# Fitting a nanobody to a tail terminator

An aspartate sits among the leucines, isoleucines and methionines of this binding site, a negative charge on a largely hydrophobic stretch of strands and loops. The target is a tail terminator protein from Actinomycetes, and the binder is a nanobody. All structures and binding outcomes here come from computation rather than experiment.

Target sequence: MNLAAVMDEVGSKLEKVPGLRVRAYNADSVAPPAAIVLLPEEITYDETYARGSDSMTLIVDVLVGKASDRASRTTLAEYADGSGVKSIKRTVDNSDSNRYRSCDTVTVRKCEFPVASMGGIEYLMASFHVDITGPGA

Starting nanobody: EVQLVESGGGLVQAGESLRLSCAASGSSAPIITMGWYRQPPGKQREGVAAIYSTGLERYAESVKGRFAISKANAKNTVYLQMNSLRPEDTAVYYCKVYTEESAYWGQGTQVTVSS

Predicted starting complex, target first:
Amino acid sequence: MNLAAVMDEVGSKLEKVPGLRVRAYNADSVAPPAAIVLLPEEITYDETYARGSDSMTLIVDVLVGKASDRASRTTLAEYADGSGVKSIKRTVDNSDSNRYRSCDTVTVRKCEFPVASMGGIEYLMASFHVDITGPGA
Amino acid sequence: EVQLVESGGGLVQAGESLRLSCAASGSSAPIITMGWYRQPPGKQREGVAAIYSTGLERYAESVKGRFAISKANAKNTVYLQMNSLRPEDTAVYYCKVYTEESAYWGQGTQVTVSS
Repeated sequence: MNLAAVMDEVGSKLEKVPGLRVRAYNADSVAPPAAIVLLPEEITYDETYARGSDSMTLIVDVLVGKASDRASRTTLAEYADGSGVKSIKRTVDNSDSNRYRSCDTVTVRKCEFPVASMGGIEYLMASFHVDITGPGA
Repeated sequence: EVQLVESGGGLVQAGESLRLSCAASGSSAPIITMGWYRQPPGKQREGVAAIYSTGLERYAESVKGRFAISKANAKNTVYLQMNSLRPEDTAVYYCKVYTEESAYWGQGTQVTVSS
């Protein structure tokens, strides 16, 4: 399983979410809503007895908007929902209509809501744990 | 290649404070985030706090209001101020740095909070 290809493909799916910028963080600006696909902590090689499967968990952090902005709460709920045009899980999960070339299965298993702030201002954030399996070496 | 040097762990009583530090060196790629993960006994490693190059701070809900992350830009150093410590904060704390090219982990420092 090619880690860089999987991360790029997940990023490409996320770019289809209306209004969401992928890897938009930089030193001179923050432009929510924005997502970044982080490297996994570990990759598990040959997870099954048959040694045909690798697995990993990617973290996708989504900065939604300022906590004081009423629209941010609505958008957070839309991203976290299991369905809908803005659903991160629906957009990222593999299915017959959402296939991956770089891996076999992609499942958003968990969404957490870490506390985010910048310059003393609170932001809403969702952090998605994406379980991925693919062909082993 | 990034090298990470962690310090500041130890044994403390519940309600006390500790400050962790982590200095990163050798990065040729822009740093995206610096932060802290922890591994409680018998559990999987979990995120605690992170700070992005833009100054955005991220915290696990379990540490909200008690922990504060900061950085010294000139030294590529991240600090975790841990206040009002609880026994459930007992863990090995790991510094983590994401660059545009790779992720790097520190070796970890033990924090033990007794009641």

Numbering is sequential along each chain, with no antibody scheme applied. Each trial makes replacements in the baseline, the best nanobody so far, and is compared with it.

## Trial 1: Lys96Arg

Q: How is Lys96Arg expected to bind relative to the baseline?

A: Likely comparably. In CDR3, Lys96 only grazes target Pro40 and Glu41. The longer arginine hydrogen-bonds to the Pro40 backbone, but this brings no clear gain, so lysine stays.

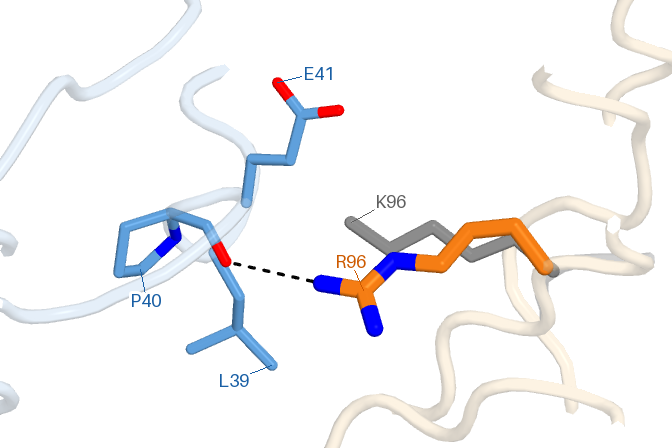
Lys96Arg beside target Leu39, Pro40 and Glu41, with the old side chain gray, the new one orange and the target blue. Here and below, any dashes link polar atoms that lie close in one sampled model; the discussion ignores those that don't recur across predictions.

## Trial 2: Arg58Trp/Tyr98Phe

Q: Would Arg58Trp/Tyr98Phe tighten or loosen the predicted grip?

A: Loosen it. Arg58 in CDR2 forms a salt bridge with the target's aspartate, Asp61, hydrogen-bonds to Ser127 and rests on Pro114 and Met125. Tyr98 in CDR3 lies against target Leu38 and Leu39. The variant has no reliable pose. Bulky, uncharged tryptophan may fit poorly, though the lost tyrosine hydroxyl could also matter.

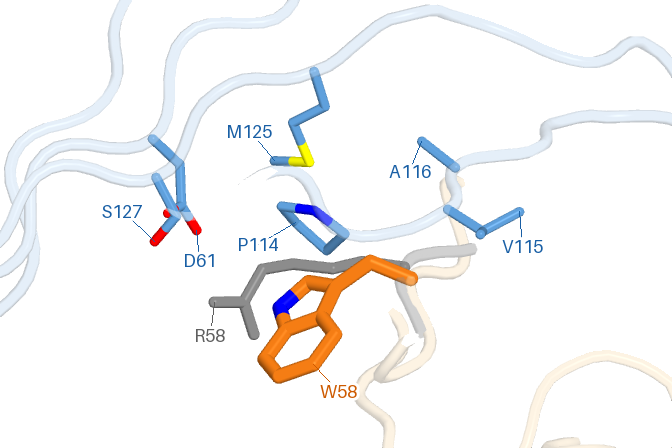
Arg58Trp near target Asp61, Pro114, Met125 and Ser127.

## Trial 3: Leu56Asn/Tyr59Trp/Ser102Tyr

Q: Does Leu56Asn/Tyr59Trp/Ser102Tyr damage the interface?

A: Yes, predicted binding suffers badly. In CDR2, Leu56 nestles against target Leu63 and Met118, while Tyr59 makes a backbone hydrogen bond with Val115. Ser102 in CDR3 hardly reaches target Leu39. No dependable pose emerges. Polar asparagine on a hydrophobic patch is a plausible cause, although both other side chains grow too.

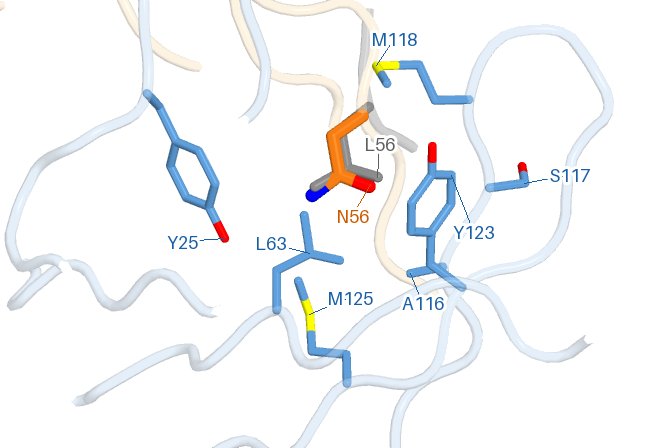
Leu56Asn near target Leu63 and Met118, with the variant laid onto the baseline's pose.

## Trial 4: Gly55Arg/Glu101Arg

Q: Does predicted binding get worse or better with Gly55Arg/Glu101Arg?

A: Most likely neither. Position 55 in CDR2 skims target Ser117 and Met118 as either glycine or arginine. In CDR3, Glu101 brushes target Leu39, and its replacement finds no steady partner. Both new charges seem too peripheral to matter, and neither is kept.

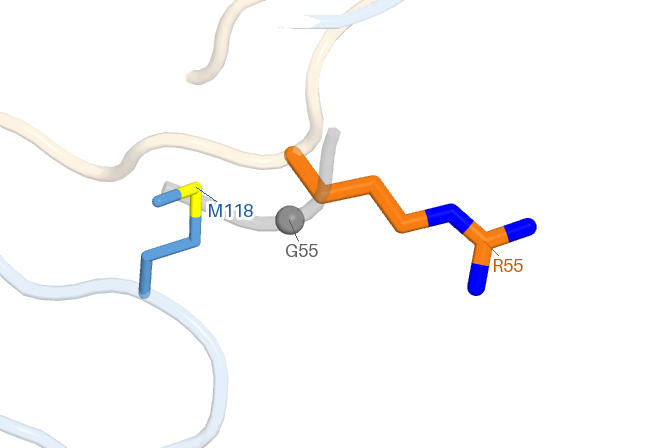
Gly55Arg beside target Met118.

## Trial 5: Ile32Thr/Thr54Phe/Tyr59Thr

Q: In which direction does Ile32Thr/Thr54Phe/Tyr59Thr push predicted binding?

A: Upward, and all three enter the baseline. In CDR1, Ile32 touches target Ile36, whereas Thr32 meets Asn26. In CDR2, Thr54 lies against target Tyr25, Asn26 and Val30, and Phe54 instead covers Ser29 and Val30. Thr59 keeps the backbone bond to target Val115. The ring's broad nonpolar face may suit this target loop, but the credit belongs to the group.

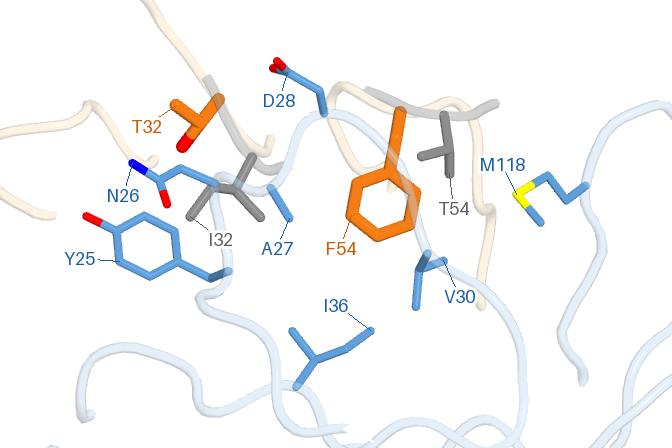
Thr54Phe and Ile32Thr near target Tyr25, Asn26, Val30 and Ile36.

## Trial 6: Tyr52Asn/Leu56Val/Thr59Val

Q: Is the nanobody predicted to bind worse after Tyr52Asn/Leu56Val/Thr59Val?

A: Yes, far worse, with no trustworthy pose. Tyr52 in CDR2 suits the mixed surface, touching target Leu38 while hydrogen-bonding to Asp61. Asparagine may be too short to do both, and Val56 has less reach toward target Leu63 and Met118. Val59 could in principle keep the backbone bond to Val115, but the effects cannot be separated.

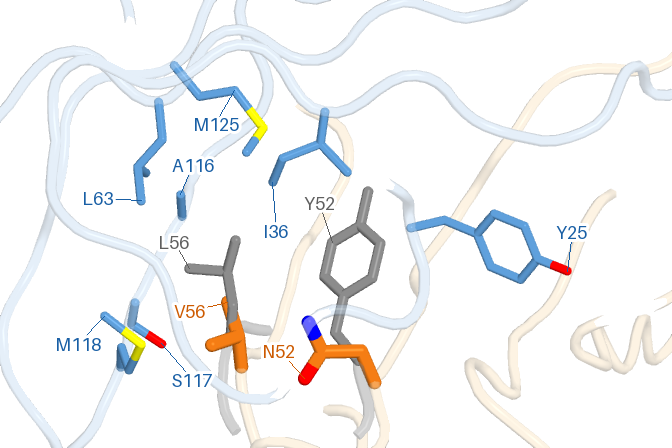
Leu56Val and Tyr52Asn near target Ile36, Leu63 and Met118, with the variant laid onto the baseline's pose.

## Trial 7: Ser53Ile/Gly55Leu/Arg58Trp

Q: What is the expected outcome of Ser53Ile/Gly55Leu/Arg58Trp?

A: Likely severely impaired binding. Ser53 and Gly55 are small CDR2 residues with only glancing contacts, the first with target Ala27 and the second with Ser117 and Met118. Both gain bulk, while Trp58 again forfeits the salt bridge to target Asp61. Crowding is possible, but the pose is too uncertain to show it.

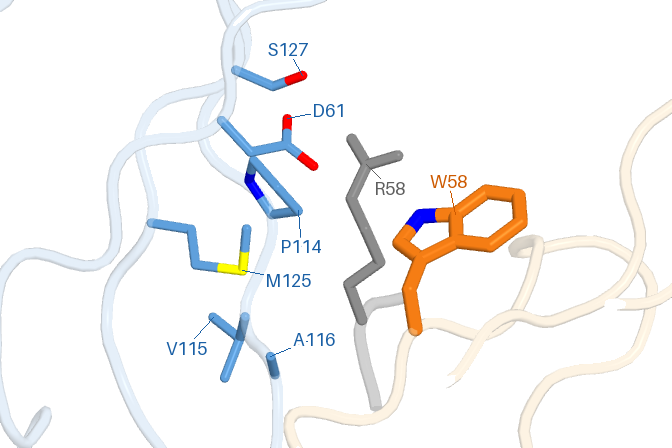
Arg58Trp among target Asp61, Pro114, Ala116 and Met125.

## Trial 8: Gly55Pro/Leu56Tyr

Q: Would Gly55Pro/Leu56Tyr strengthen or weaken the modelled hold?

A: Weaken it. Proline restricts the backbone where flexible Gly55 passes target Ser117 and Met118. Tyrosine puts a large ring where leucine meets target Leu63 and Met118. Either could disturb CDR2, and the variant has no convincing placement.

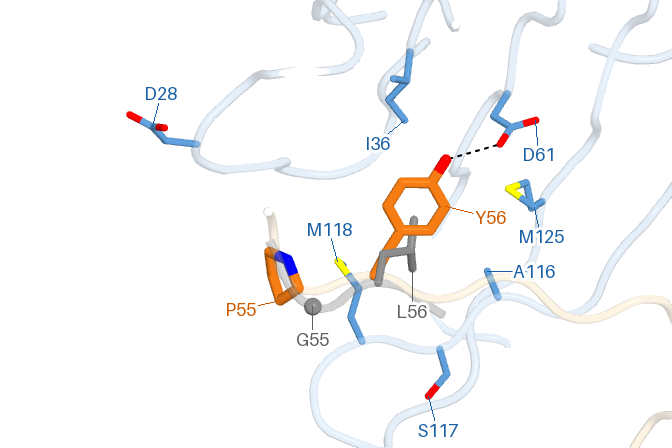
Leu56Tyr and Gly55Pro near target Asp28, Ser117 and Met118.

## Trial 9: Glu57Lys

Q: Does Glu57Lys harm the interface?

A: No, predicted binding holds. Glutamate and lysine make the same backbone-to-backbone hydrogen bond from CDR2 to target Ser117, which probably explains why reversing the charge matters so little. Glu57 stays.

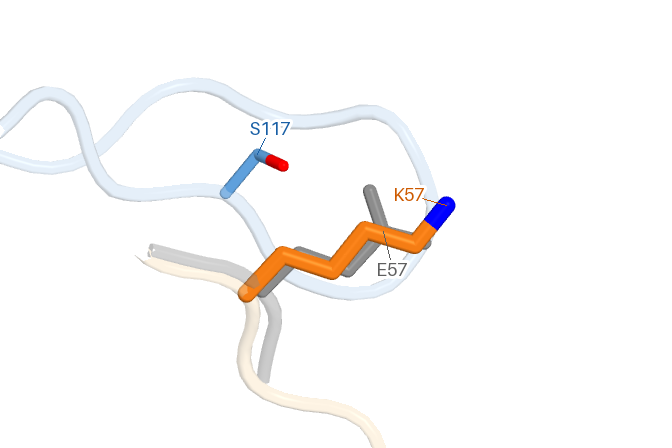
Glu57Lys beside target Ser117.

## Trial 10: Phe54Asn/Lys96Trp

Q: Is binding expected to be better or worse with Phe54Asn/Lys96Trp?

A: Worse, most likely. Phe54 rests on target Ser29 and Val30, while the smaller Asn54 merely brushes Asp28, Val30 and Met118. Trp96 loses lysine's faint touch on target Pro40 and Glu41. Elsewhere, binder Tyr98 and Ala103 gain contacts with target Leu39, but Tyr52 leaves Leu38. Losing the ring at 54 is a reasonable, unproven explanation.

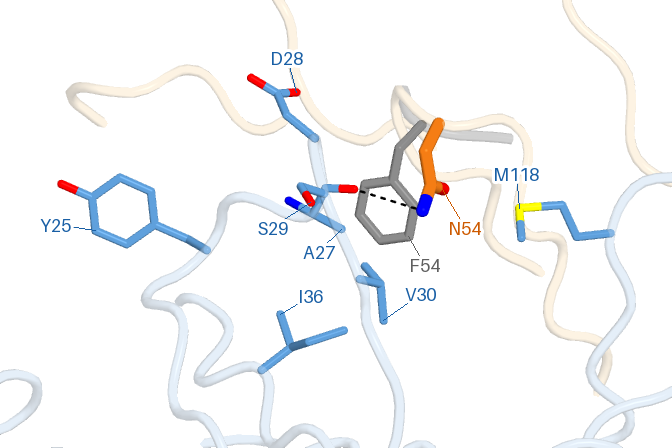
Phe54Asn near target Asp28, Ser29, Val30 and Met118.

## Trial 11: Glu57His

Q: Which way does Glu57His move predicted binding?

A: Nowhere; it stays about level. Histidine also preserves the bond to target Ser117, reinforcing the idea that this position works through its backbone. The baseline keeps glutamate.

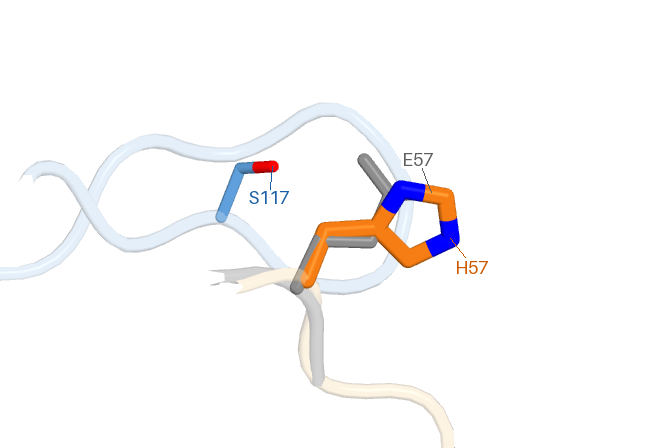
Glu57His beside target Ser117.

## Trial 12: Arg58His/Tyr98Arg

Q: Does Arg58His/Tyr98Arg make a worse binder than the baseline?

A: No, it is predicted to bind better, and both replacements are kept. His58 gives up arginine's bonds to target Asp61 and Ser127 and settles against Pro114, Ala116 and Met125. Where Tyr98 leans on target Leu39, Arg98 lies along Leu38 and hydrogen-bonds to the Leu39 backbone. Binder Phe54 also gains target Asp28 and Met118, and binder Glu100 reaches Asn26.

The salt bridge is therefore dispensable in this pairing. A compact ring may fit where tryptophan does not, though neither replacement is tested alone.

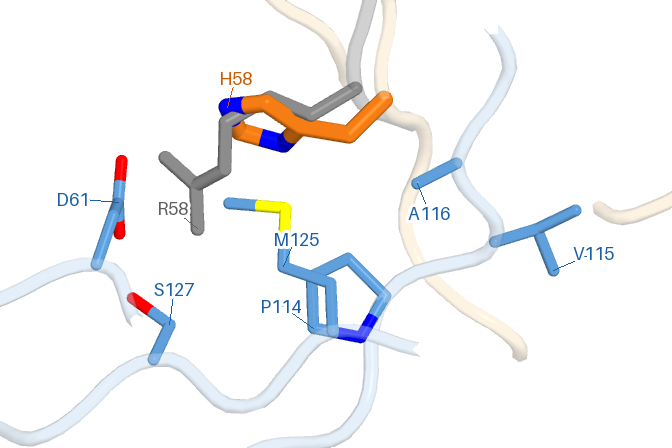
Arg58His near target Asp61, Pro114, Ala116 and Met125.

## Trial 13: Leu56Glu/Thr59Pro

Q: How should Leu56Glu/Thr59Pro compare with the baseline?

A: Binding is predicted to be greatly impaired, and no reliable pose is found. Glutamate brings a charge to the nonpolar patch of target Leu63 and Met118. Proline lacks an amide hydrogen and could disrupt the backbone pairing of Thr59 with target Val115. Either might be enough.

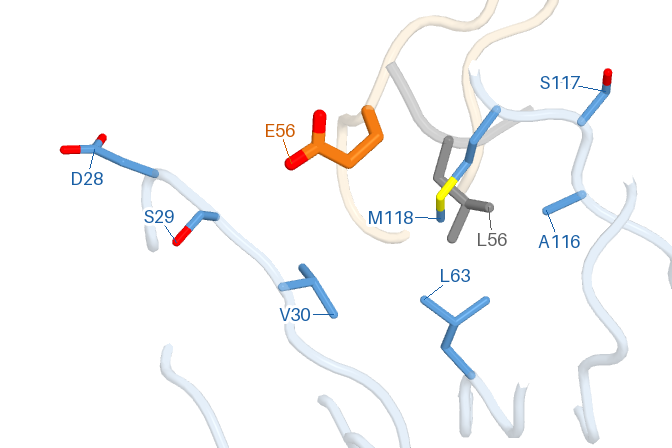
Leu56Glu near target Leu63, Ser117 and Met118.

## Trial 14: Thr32Ile

Q: Would Thr32Ile tighten or loosen the computed grip?

A: Tighten it, so the original isoleucine returns to the baseline. Thr32 sits against target Tyr25 and Asn26, whereas Ile32 only grazes Tyr25 and Leu38. Binder Tyr52 gains packing on target Asp61 and binder Leu56 on Ser117, while Glu100 loses a backbone hydrogen bond to target Tyr25. Isoleucine's own contacts do not explain the gain; it may help CDR2 settle.

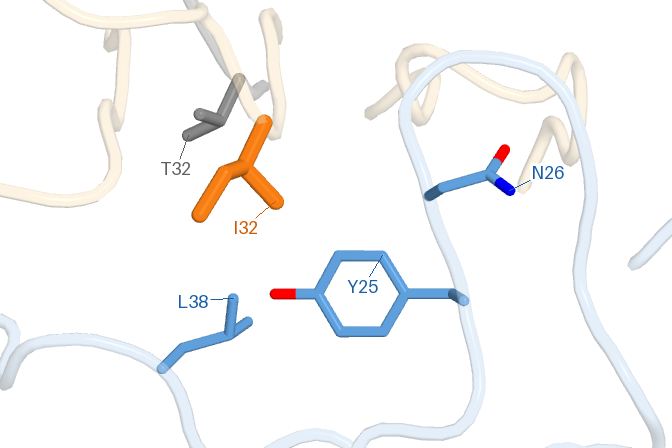
Thr32Ile near target Tyr25, Asn26 and Leu38.

## Trial 15: Ser53Glu/Lys96Tyr

Q: Does Ser53Glu/Lys96Tyr hurt the interface?

A: Yes, predicted binding falls sharply, leaving no credible pose. Ser53 now sits against target Ala27, where a longer, charged side chain may not fit. Lys96 has only light contact with target Pro40 and Glu41, but an aromatic ring there could also be disruptive.

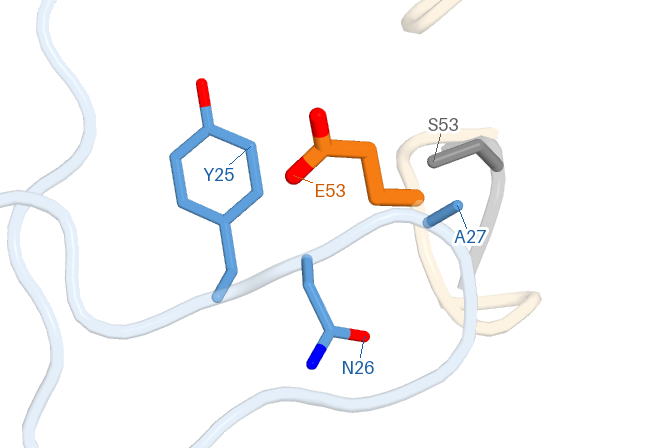
Ser53Glu near target Tyr25, Asn26 and Ala27, with the variant laid onto the baseline's pose.

## Trial 16: Gly55Pro

Q: Does modelled binding improve or decline with Gly55Pro alone?

A: It declines. Like glycine, proline skims target Ser117 and Met118, and it adds faint contacts with Asp28 and Gly119. Packing on Ser117 shifts from binder Leu56 to Glu57. Since arginine is tolerated here in trial 4, backbone rigidity seems a likelier problem than size.

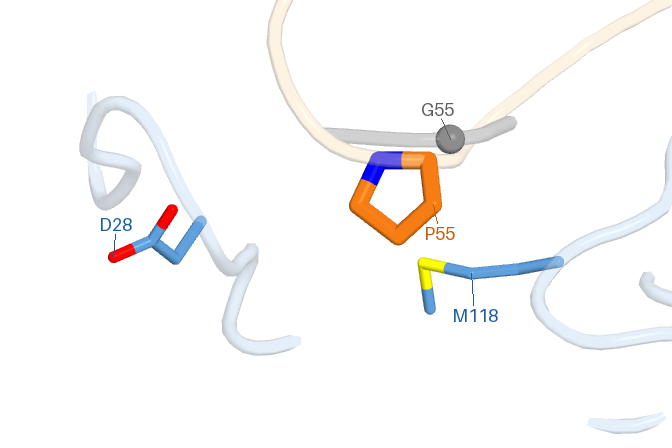
Gly55Pro between target Asp28 and Met118.

## Trial 17: Leu56Ala/Glu57Asp/His58Arg

Q: Where does Leu56Ala/Glu57Asp/His58Arg take predicted binding?

A: Steeply downward, with no dependable pose. Alanine removes most of the side chain touching target Leu63, Ser117 and Met118. Asp57 could still offer its backbone to Ser117, and Arg58 undoes histidine's fit against target Pro114, Ala116 and Met125. Earlier baselines accommodate arginine, so alanine is the leading suspect.

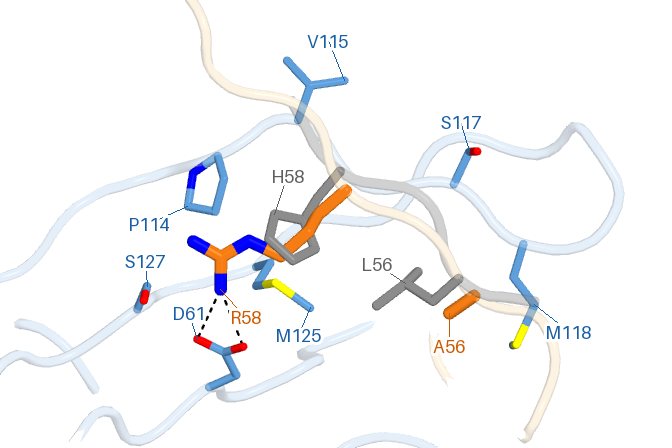
His58Arg and Leu56Ala near target Asp61, Pro114, Met118 and Met125.

## Trial 18: Arg98Trp

Q: Is Arg98Trp predicted to bind worse than the baseline?

A: No, about the same, and arginine stays. Tryptophan keeps the contact with target Leu38 and the hydrogen bond to the Leu39 backbone, adding packing on Leu39. Binder Thr33 gains Leu38 as Tyr52 loses it. Positive charge appears unnecessary here.

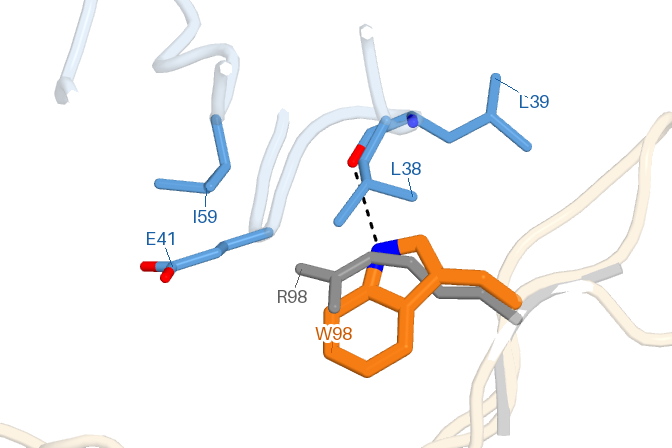
Arg98Trp near target Leu38, Leu39 and Glu41.

## What this target wants

The best design comes from trial 14. It carries Thr54Phe/Arg58His/Tyr59Thr/Tyr98Arg, has a confidently modelled interface and is predicted to bind far better than the starting nanobody.

Final nanobody: EVQLVESGGGLVQAGESLRLSCAASGSSAPIITMGWYRQPPGKQREGVAAIYSFGLEHTAESVKGRFAISKANAKNTVYLQMNSLRPEDTAVYYCKVRTEESAYWGQGTQVTVSS

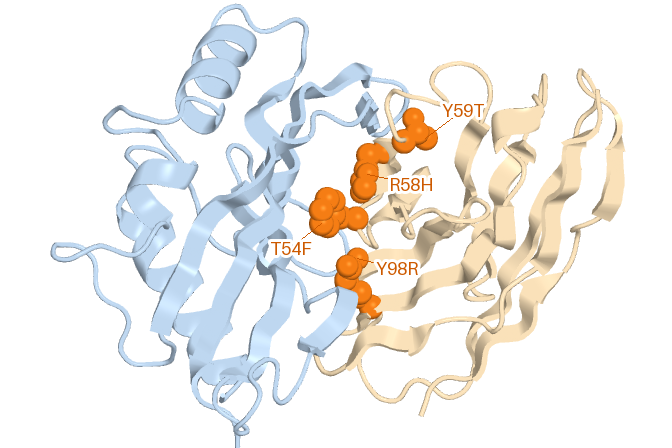
The final complex, with the target pale blue, the binder pale orange and side chains that differ from the start as orange spheres.

The predictions favor an interface carried by CDR2. Tyr52 bridges nonpolar and polar surface, lying on target Ile36 and Leu38 while hydrogen-bonding to Asp61. Phe54 spreads its ring over target Tyr25, Asp28, Ser29, Val30 and Ile36. Leu56 supplies a medium-sized hydrophobic side chain for target Leu63 and Met118, and His58 a compact ring for Pro114, Ala116 and Met125. Positions 57 and 59 pair their backbones with target Ser117 and Val115, and allow some variety in side chain.

Around that core, the predictions favor isoleucine over threonine at binder position 32, and at 98 a large side chain that can both lie on target Leu38 and hydrogen-bond to the Leu39 backbone. Framework Tyr37 and Lys64 add contacts with target Glu41 and Val115, respectively.

The clearest thing to avoid is proline at 55. The predictions also disfavor replacing Leu56, shrinking Tyr52 or Phe54, enlarging Ser53, and placing tryptophan at 58, proline at 59 or an aromatic ring at 96, although those warnings all rest on combined replacements.